Side-chain choices for a minibinder against a DUF3102 domain-containing protein

The surface this binder covers is mostly helical: a stretch of alanines, leucines and other nonpolar residues, bordered by charged and polar side chains. It belongs to a DUF3102 domain-containing protein from Desulfuromonas sp. The binder has 85 residues and lays its first two helices against that surface, with a third helix and an acidic tail following. All structures and binding outcomes described here are computed, not measured.

Target sequence: MSEQNKSAGEQFIETLMQQLDPSSERYKILATARQFKSSWISLGEELQRVRRELMFTEWGYESFEDYCRHEIRIRKQTADKLTHAFGFLERHAPDVLRQPKAQPLPDYRSVDFLRRATEDGGFPPEELDALRNAVLTEHRPLPTVRDRFNNVVRNREQPNETLLRQLQAALSAARRLENALAPFPEERETIGAELSSLTGDLERQLAELQDEPTPDAATDQSEDVASQN

Starting binder sequence: GNEDKMILLMRIRELARFYKRIRRDNPEGSKLYNWANRVLAFERKAAEGVEASVDESEPLAAEIRERLEDFFDFLDDENADDDDQ

This is the structural model for those sequences.
């Protein structure tokens, strides 16, 4: 039994394409999105143009995010990484855009890490060069690229900033766990109660780490809020 | 259902990863070390309780446990590079 079932998203794209002029920009972008796995650079370039020129408004979408989600079938985060990665290659490594199609393409997520490192301003030149080589020449796996980026960031952080980041990540994970408890009334009463206590402890510790002098104007705004009680 | 419980277990185990790192990065006996140990003890009990609530008579119960084991093995494999000294 060999069945090649198209996903609902694939079927939507193919159906919409049949209703469009094959020479239109809308058709070309949809065709590129259908082949996304094989050539992310073209999709990144086309989506960048759609966003810049507000082309999605002519197609009935109120935002670029709505267009990407409902027509292209990708999340906003993916569209952002694709367009940012393409823009980086255009500005900083245009030779990659001109390479023969038989050569492997760098992973767009790795290119986005390289872009972030380049725009950071705080990467040592030797680390930036090593990261650039890993992404554009050696085509190292995404986890390797991510780890090199993160190691540089971690080595620069003050101990207090490292702890702040760890506690913020823990708080985010705790909130995701709270959301996962929604279907479970019994677990919400037990696990959720203890989790709420832990979350409160996290928030207090974060407040202590972030205890810095506040402007008098912020204090005045707090007094105005208290008058609303 | 058993599928929602699998998601819940995944979230409990994800939370534990952040507290293991906090414990690793703080001196033994410190307030943060001891606090992280308390959270990790809570996490273990919560995970065991949810696992025990899986309906063993349901046709998918063993499959759900196997999928969870595969998921956690996958996460451990992805984080193997974090064990570099």
């Amino acid at each position: 039994m060999s069945e090649q079932n198209k996903s609902a998203g694939e079927q939507f794209i193919e159906t919409l394409m049949q209703q469009l002029d094959p020479s239109s920009e809308r058709y070309k972008i949809l065709a590129t999105a259908r082949q996304f796995k094989s050539s992310w650079i073209s999709l990144g370039e086309e989506l960048q143009r759609v966003r810049r020129e507000l082309m999605f408004t002519e197609w009935g979408y109120e935002s670029f995010e709505d267009y990407c989600r409902h027509e292209i079938r990708i999340r906003k985060q993916t569209a952002d990484k694709l367009t940012h990665a393409f823009g980086f290659l255009e500005r900083h490594a245009p030779d990659v855009l001109r390479q023969p199609k038989a050569q492997p393409l760098p992973d767009y997520r790795s290119v986005d890490f390289l872009r972030r490192a380049t725009e950071d301003g705080g990467f040592p030149p030797e680390e930036l060069d090593a990261l650039r080589n890993a992404v554009l020449t050696e085509h190292r796996p995404l986890p390797t690229v991510r780890d090199r980026f993160n190691n540089v960031v971690r080595n620069r952080e003050q101990p207090n900033e490292t702890l702040l980041r760890q506690l913020q990540a823990a708080l985010s994970a705790a909130r995701r766990l709270e959301n996962a408890l929604a279907p479970f009334p019994e677990e919400r009463e037990t696990i959720g109660a203890e989790l709420s206590s832990l979350t409160g402890d996290l928030e207090r510790q974060l407040a202590e780490l972030q205890d810095e002098p506040t402007p008098d104007a912020a204090t005045d705004q707090s007094e105005d809020v208290a008058s609303q009680n | 259902g058993n599928e929602d419980k699998m998601i819940l277990l995944m979230r409990i185990r994800e939370l534990a990863r952040f507290y293991k790192r906090i414990r690793r990065d703080n001196p033994e006996g410190s307030k943060l070390y001891n606090w992280a140990n308390r959270v990790l003890a809570f996490e273990r009990k919560a995970a065991e309780g949810v696992e025990a609530s899986v309906d063993e008579s349901e046709p998918l119960a063993a499959e759900i446990r196997e999928r969870l084991e595969d998921f956690f093995d996958f996460l451990d494999d992805e984080n193997a590079d974090d064990d570099d000294q």

Each step is made on the parent sequence, meaning the best design so far, and is compared with it. Substitutions are always in the binder.

1. E78->K reverses a charge in the tail, where the glutamate has no steady contact with the target. Predicted affinity falls, and the variant cannot be placed on the target with confidence. A lysine may be unwelcome near the target's basic residues, but without a reliable pose that is only a guess. The starting design remains the parent sequence.

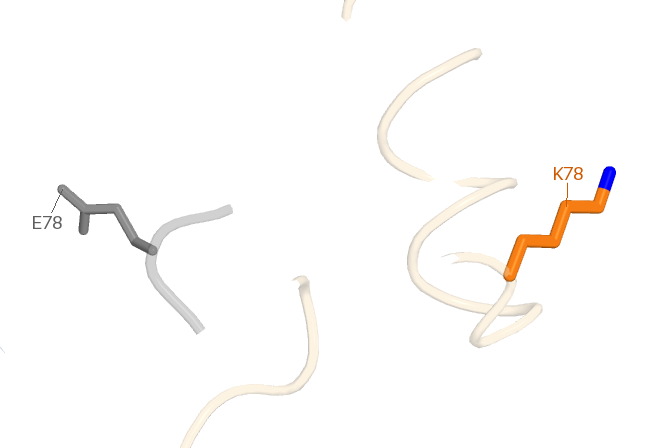
E78->K laid onto the earlier design's pose, with the old side chain gray and the new one orange; target residues are blue in close-ups, but none is near enough to draw here. The close-ups each come from a single predicted structure, whose polar contacts are dashed; some don't hold up in repeat predictions, and the text doesn't count them.

2. K5->L and F18->Y are both in helix 1, where K5 rests against target F184 and F18 covers target A169, A170 and A173. The pair gives a predicted gain. Both new residues keep the same partners, while the pose shifts and binder A46 leaves target I191. Leucine plausibly makes a better neighbor for an aromatic ring than charged lysine does, though the two effects cannot be separated. Both substitutions are carried forward.

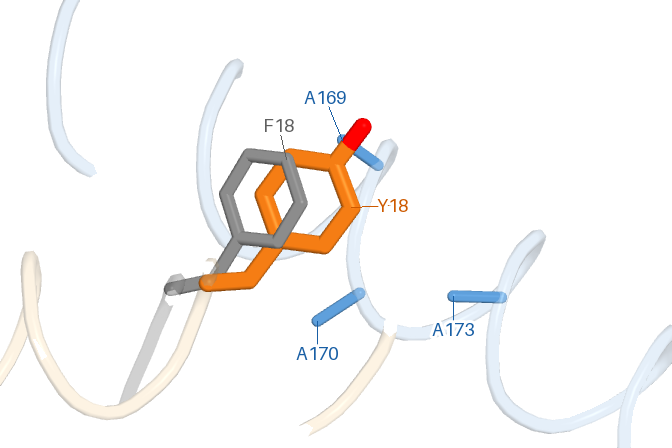
F18->Y beside target A169, A170 and A173, with the old binder laid onto the new pose.

3. F42->V comes with E78->D. In the current parent sequence, F42 of helix 2 contacts target L177, I191, E194 and L195, and E78 forms a salt bridge with target R146. Predicted affinity falls. Valine reaches only E194, and aspartate has a backbone hydrogen bond to R146 in place of the salt bridge. The binder shifts, so that its W35 and R38 gain contacts with target L198 while its I12, L15 and I22 lose target L177, A170 and Q166, respectively. Thinner packing and the missing charge pair could both contribute, and neither substitution is kept.

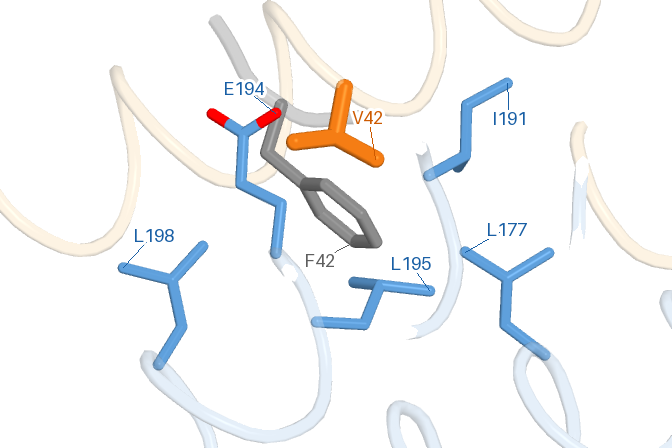
F42->V with target L177, I191, E194, L195 and L198.

4. Y18->I replaces the helix 1 ring lying over target A169, A170 and A173 with a branched aliphatic side chain. Predicted affinity rises sharply. Isoleucine touches A169 and A170 but no longer A173, so broader contact is not the explanation. Alanines leave the target's backbone close to the surface, and a compact side chain may fit between the helices more comfortably than tyrosine does. The variant becomes the parent sequence, even though binder E66 now sits near the like charge of target E65.

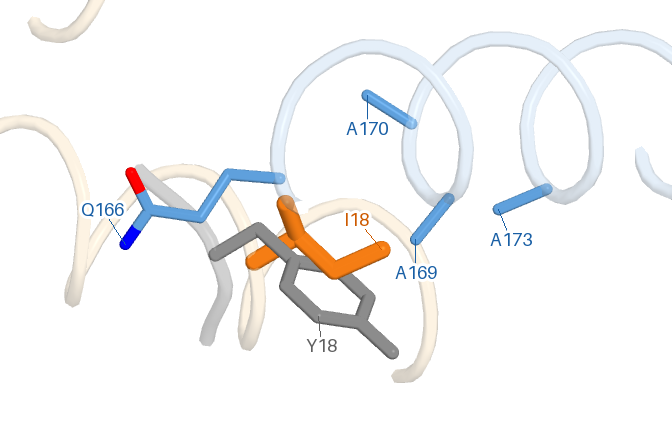
Y18->I with target Q166, A169, A170 and A173.

5. L8->I exchanges one isomer for another in helix 1, where the leucine nestles against target A180, L181 and F184. The result is a large predicted loss. Isoleucine meets the same residues, but binder D4 loses target P183 and binder L5 loses target F184. Branching closer to the backbone probably disturbs how this end of the helix sits, even with size and hydrophobicity conserved. L8 stays.

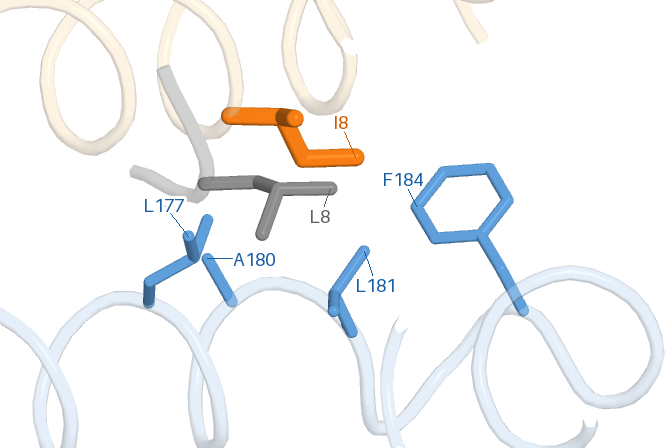
L8->I with target L177, A180, L181 and F184.

6. F42->V is now made alone, with the phenylalanine lying against target I191, E194 and L195. Predicted affinity falls steeply, and no reliable pose emerges. There are no new contacts to interpret, but this time the effect belongs to the valine. The likely reading is that helix 2, in this parent sequence, relies on the ring for much of its nonpolar contact, and valine is too short to supply it. F42 is retained.

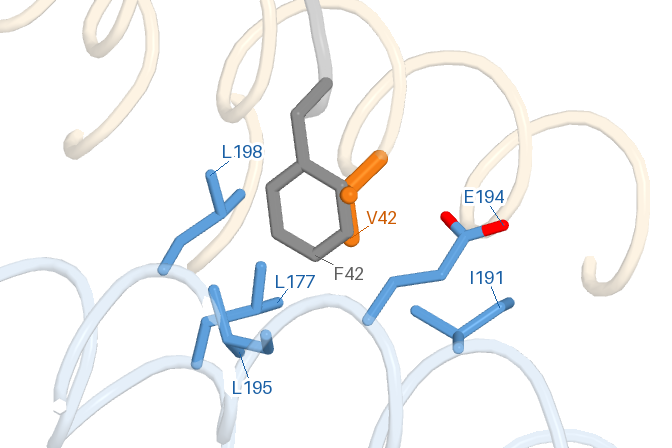
F42->V among target L177, I191, E194, L195 and L198.

7. D4->M puts a long nonpolar side chain near the start of helix 1, where the aspartate touches target P183 and F184. A large predicted loss follows. Methionine touches the same pair, and binder E66 and D70 move away from target E65, which should if anything ease repulsion. The contacts therefore do not explain the result. One possibility is that aspartate stabilizes the first turn of the helix, where a negative charge is generally favorable. The substitution is dropped.

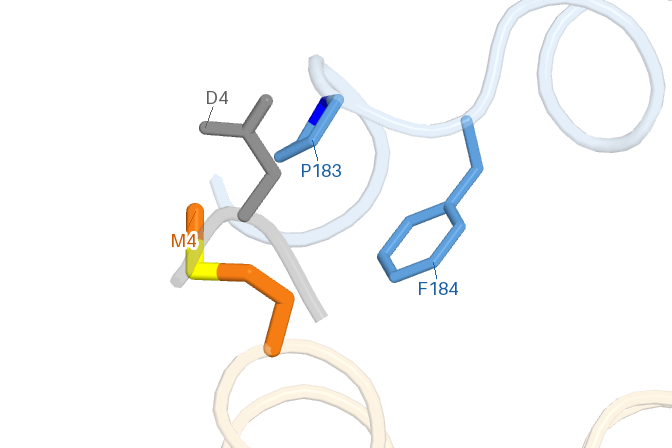
D4->M with target P183 and F184.

8. K45->H changes a helix 2 lysine that makes no consistent contact with the target. Predicted affinity falls by a wide margin. Histidine finds no steady partner either, so the cause is unclear. It is less favorable in a helix than lysine and mostly uncharged at neutral pH, which might matter with the acidic target E194 nearby. The parent sequence keeps K45.

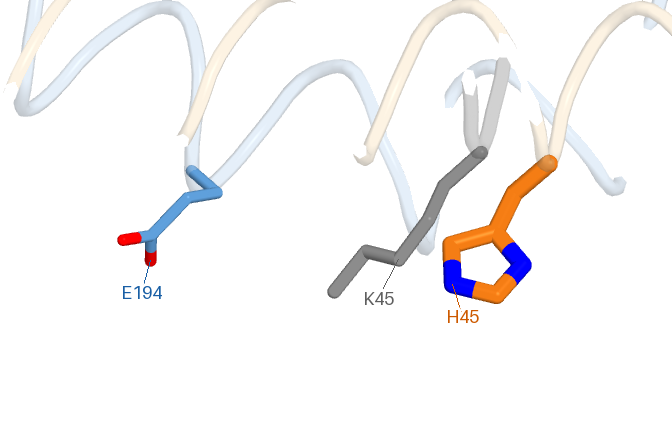
K45->H with target E194.

9. D70->R and D77->Y replace two acids. D70 in helix 3 lies near the like charge of target E65, and D77 in the tail forms a salt bridge with target K81. Predicted affinity is about unchanged. The pose shifts, and neither new residue settles against the target. Removing a repulsion may offset removing an attraction, or both may simply be weak. Neither substitution is carried forward.

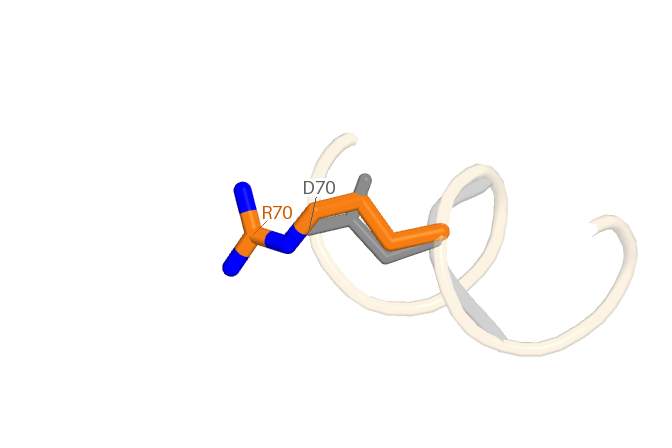
D70->R with the old binder laid onto the new pose and no target residue near enough to draw.

10. I22->Q and D77->Q place glutamine at a helix 1 position that leans on target Q166 and at the tail position paired with target K81. The predicted loss is large, and the binder's placement becomes uncertain. Since D77 was replaced without net cost in step 9, suspicion falls on the loss of isoleucine's fit at position 22, although this step does not isolate it. The parent sequence stands.

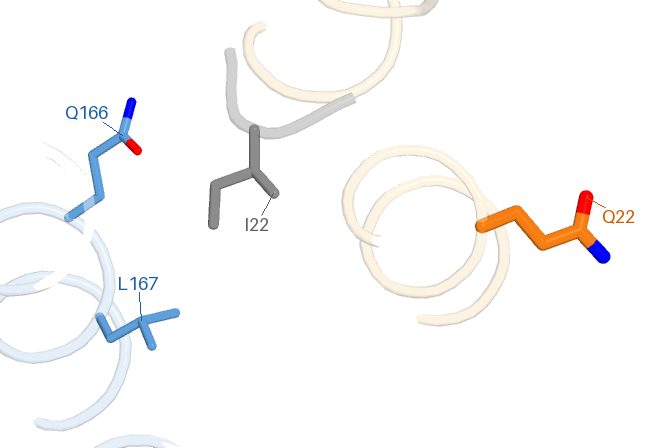
I22->Q laid onto the earlier design's pose, with target Q166 and L167.

11. I22->F enlarges the residue next to target Q166, and A80->K adds a charge at a tail position with no regular partner. Predicted affinity falls sharply. Phenylalanine spreads over target L163, Q166 and L167 and the pose moves, while the lysine stays unengaged. Touching more of the target is evidently no guarantee of a better fit. The ring may push the helix out of position, or the added positive charge may be unfavorable. Both substitutions are discarded.

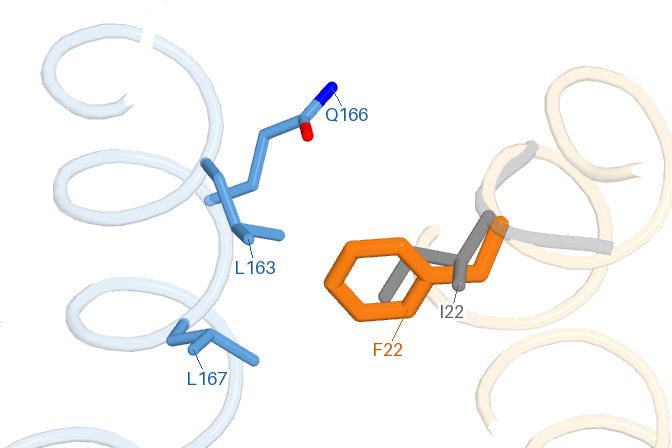
I22->F with target L163, Q166 and L167, the old binder laid onto the new pose.

12. L15->M alters the middle of helix 1, where leucine covers target A170, A173 and A174. This brings a predicted loss. Methionine keeps A173 and A174, gives up A170 and extends to target L195. Its more flexible chain probably costs more to hold in place and covers the alanine patch less snugly. L15 remains.

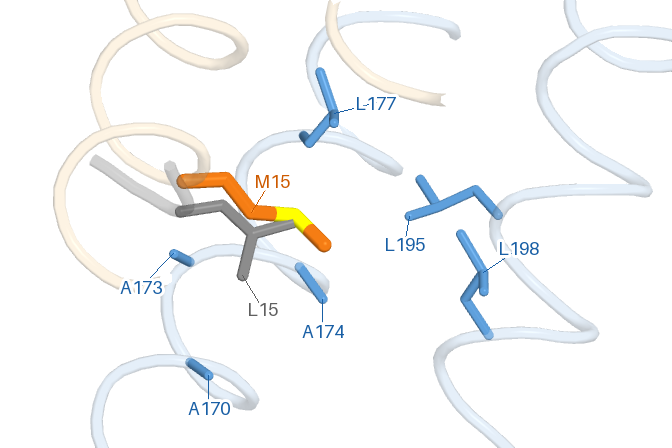
L15->M with target A170, A173, A174, L177, L195 and L198.

13. Y19->I and G49->F involve both main helices. Y19 in helix 1 rests on target A170, while G49 in helix 2 has no lasting contact. Predicted affinity rises. I19 only grazes A170, but F49 now lies against target F184, E187 and I191. In the shifted pose, binder L32 meets target Q205, and binder W35 trades its packing against target L167 and Q205 for a hydrogen bond to the backbone of target L198. Binder E66 also moves clear of target E65. Covering more nonpolar surface with the new ring is an appealing explanation, though I19 may share the credit. Both substitutions enter the parent sequence.

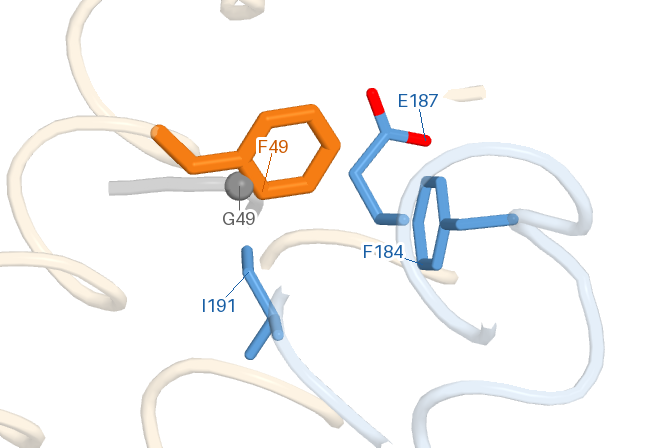
G49->F with target F184, E187 and I191.

14. F42->V is paired here with N79->D. F42 now contacts target L177, I191, E194, L195 and L198, and N79 in the tail touches target K81 and F113. Predicted affinity holds roughly level. Valine keeps only E194, while aspartate retains both neighbors and adds a salt bridge with K81. As the pose shifts, binder A46 takes over target I191 from F49, and binder D25 approaches the like charge of target E157. The new salt bridge may compensate for the lost packing, or F49 may make helix 2 less dependent on F42 than it was in step 6. The parent sequence is left as it is.

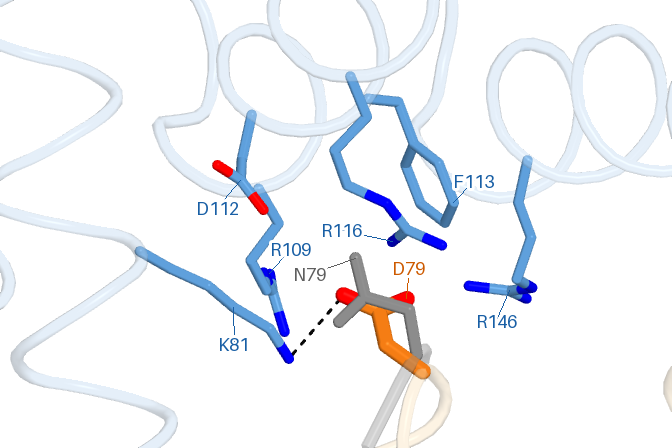
N79->D with target K81, R109, D112, F113, R116 and R146.

15. S30->K changes a residue with no steady partner in the loop after helix 1, and D77->L replaces the aspartate bridged to target K81. There is no clear predicted gain or loss. Neither new side chain engages the target, the pose shifts, and binder D25 loses a backbone hydrogen bond with target R154. Together with step 9, this suggests that the D77 salt bridge contributes little, as is common for exposed charge pairs. Neither substitution is adopted.

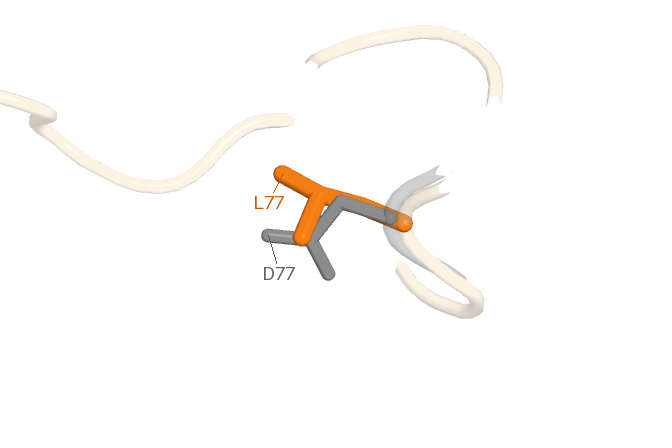
D77->L with the old binder laid onto the new pose and no target residue close enough to show.

The best design overall is the one from step 13, which differs from the start by K5->L, F18->I, Y19->I and G49->F. Its predicted affinity is far higher than that of the starting design, and its interface is modelled with confidence.

Final binder sequence: GNEDLMILLMRIRELARIIKRIRRDNPEGSKLYNWANRVLAFERKAAEFVEASVDESEPLAAEIRERLEDFFDFLDDENADDDDQ

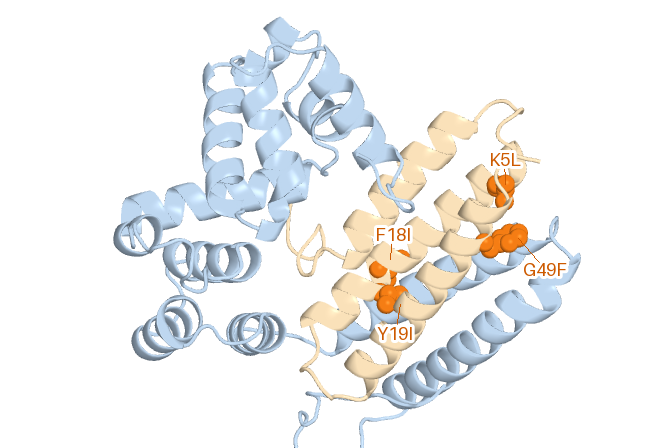
The whole final complex, with the target pale blue, the binder pale orange and the side chains that differ from the start as orange spheres.

Against this target, the predictions favor a closely fitted aliphatic face on helix 1. Binder L5 and L8 meet target F184, I12 meets target L177, L15 and I18 cover the alanine patch, and I22 rests on target Q166. On helix 2 they favor large aromatic side chains, with F42 and F49 around target I191 and W35 beside target L198 and L202. In the final model, salt bridges line the edges, including binder E14, R38, K45 and E78 with target R176, D201, E194 and R146, respectively. Several of these contacts were never varied, and L5, I19 and F49 arrived only in paired substitutions.

The predictions also favor keeping D4 and K45, whereas D77 appears replaceable. They argue against isoleucine at position 8, methionine at 15, tyrosine in place of isoleucine at 18 and, less certainly, glutamine or phenylalanine at 22 or a reversed charge at 78. Valine at 42 is tolerated only in the variant that also carries I19, F49 and D79. Across this modelled interface, a nonpolar side chain needs a shape that suits its particular patch of the target.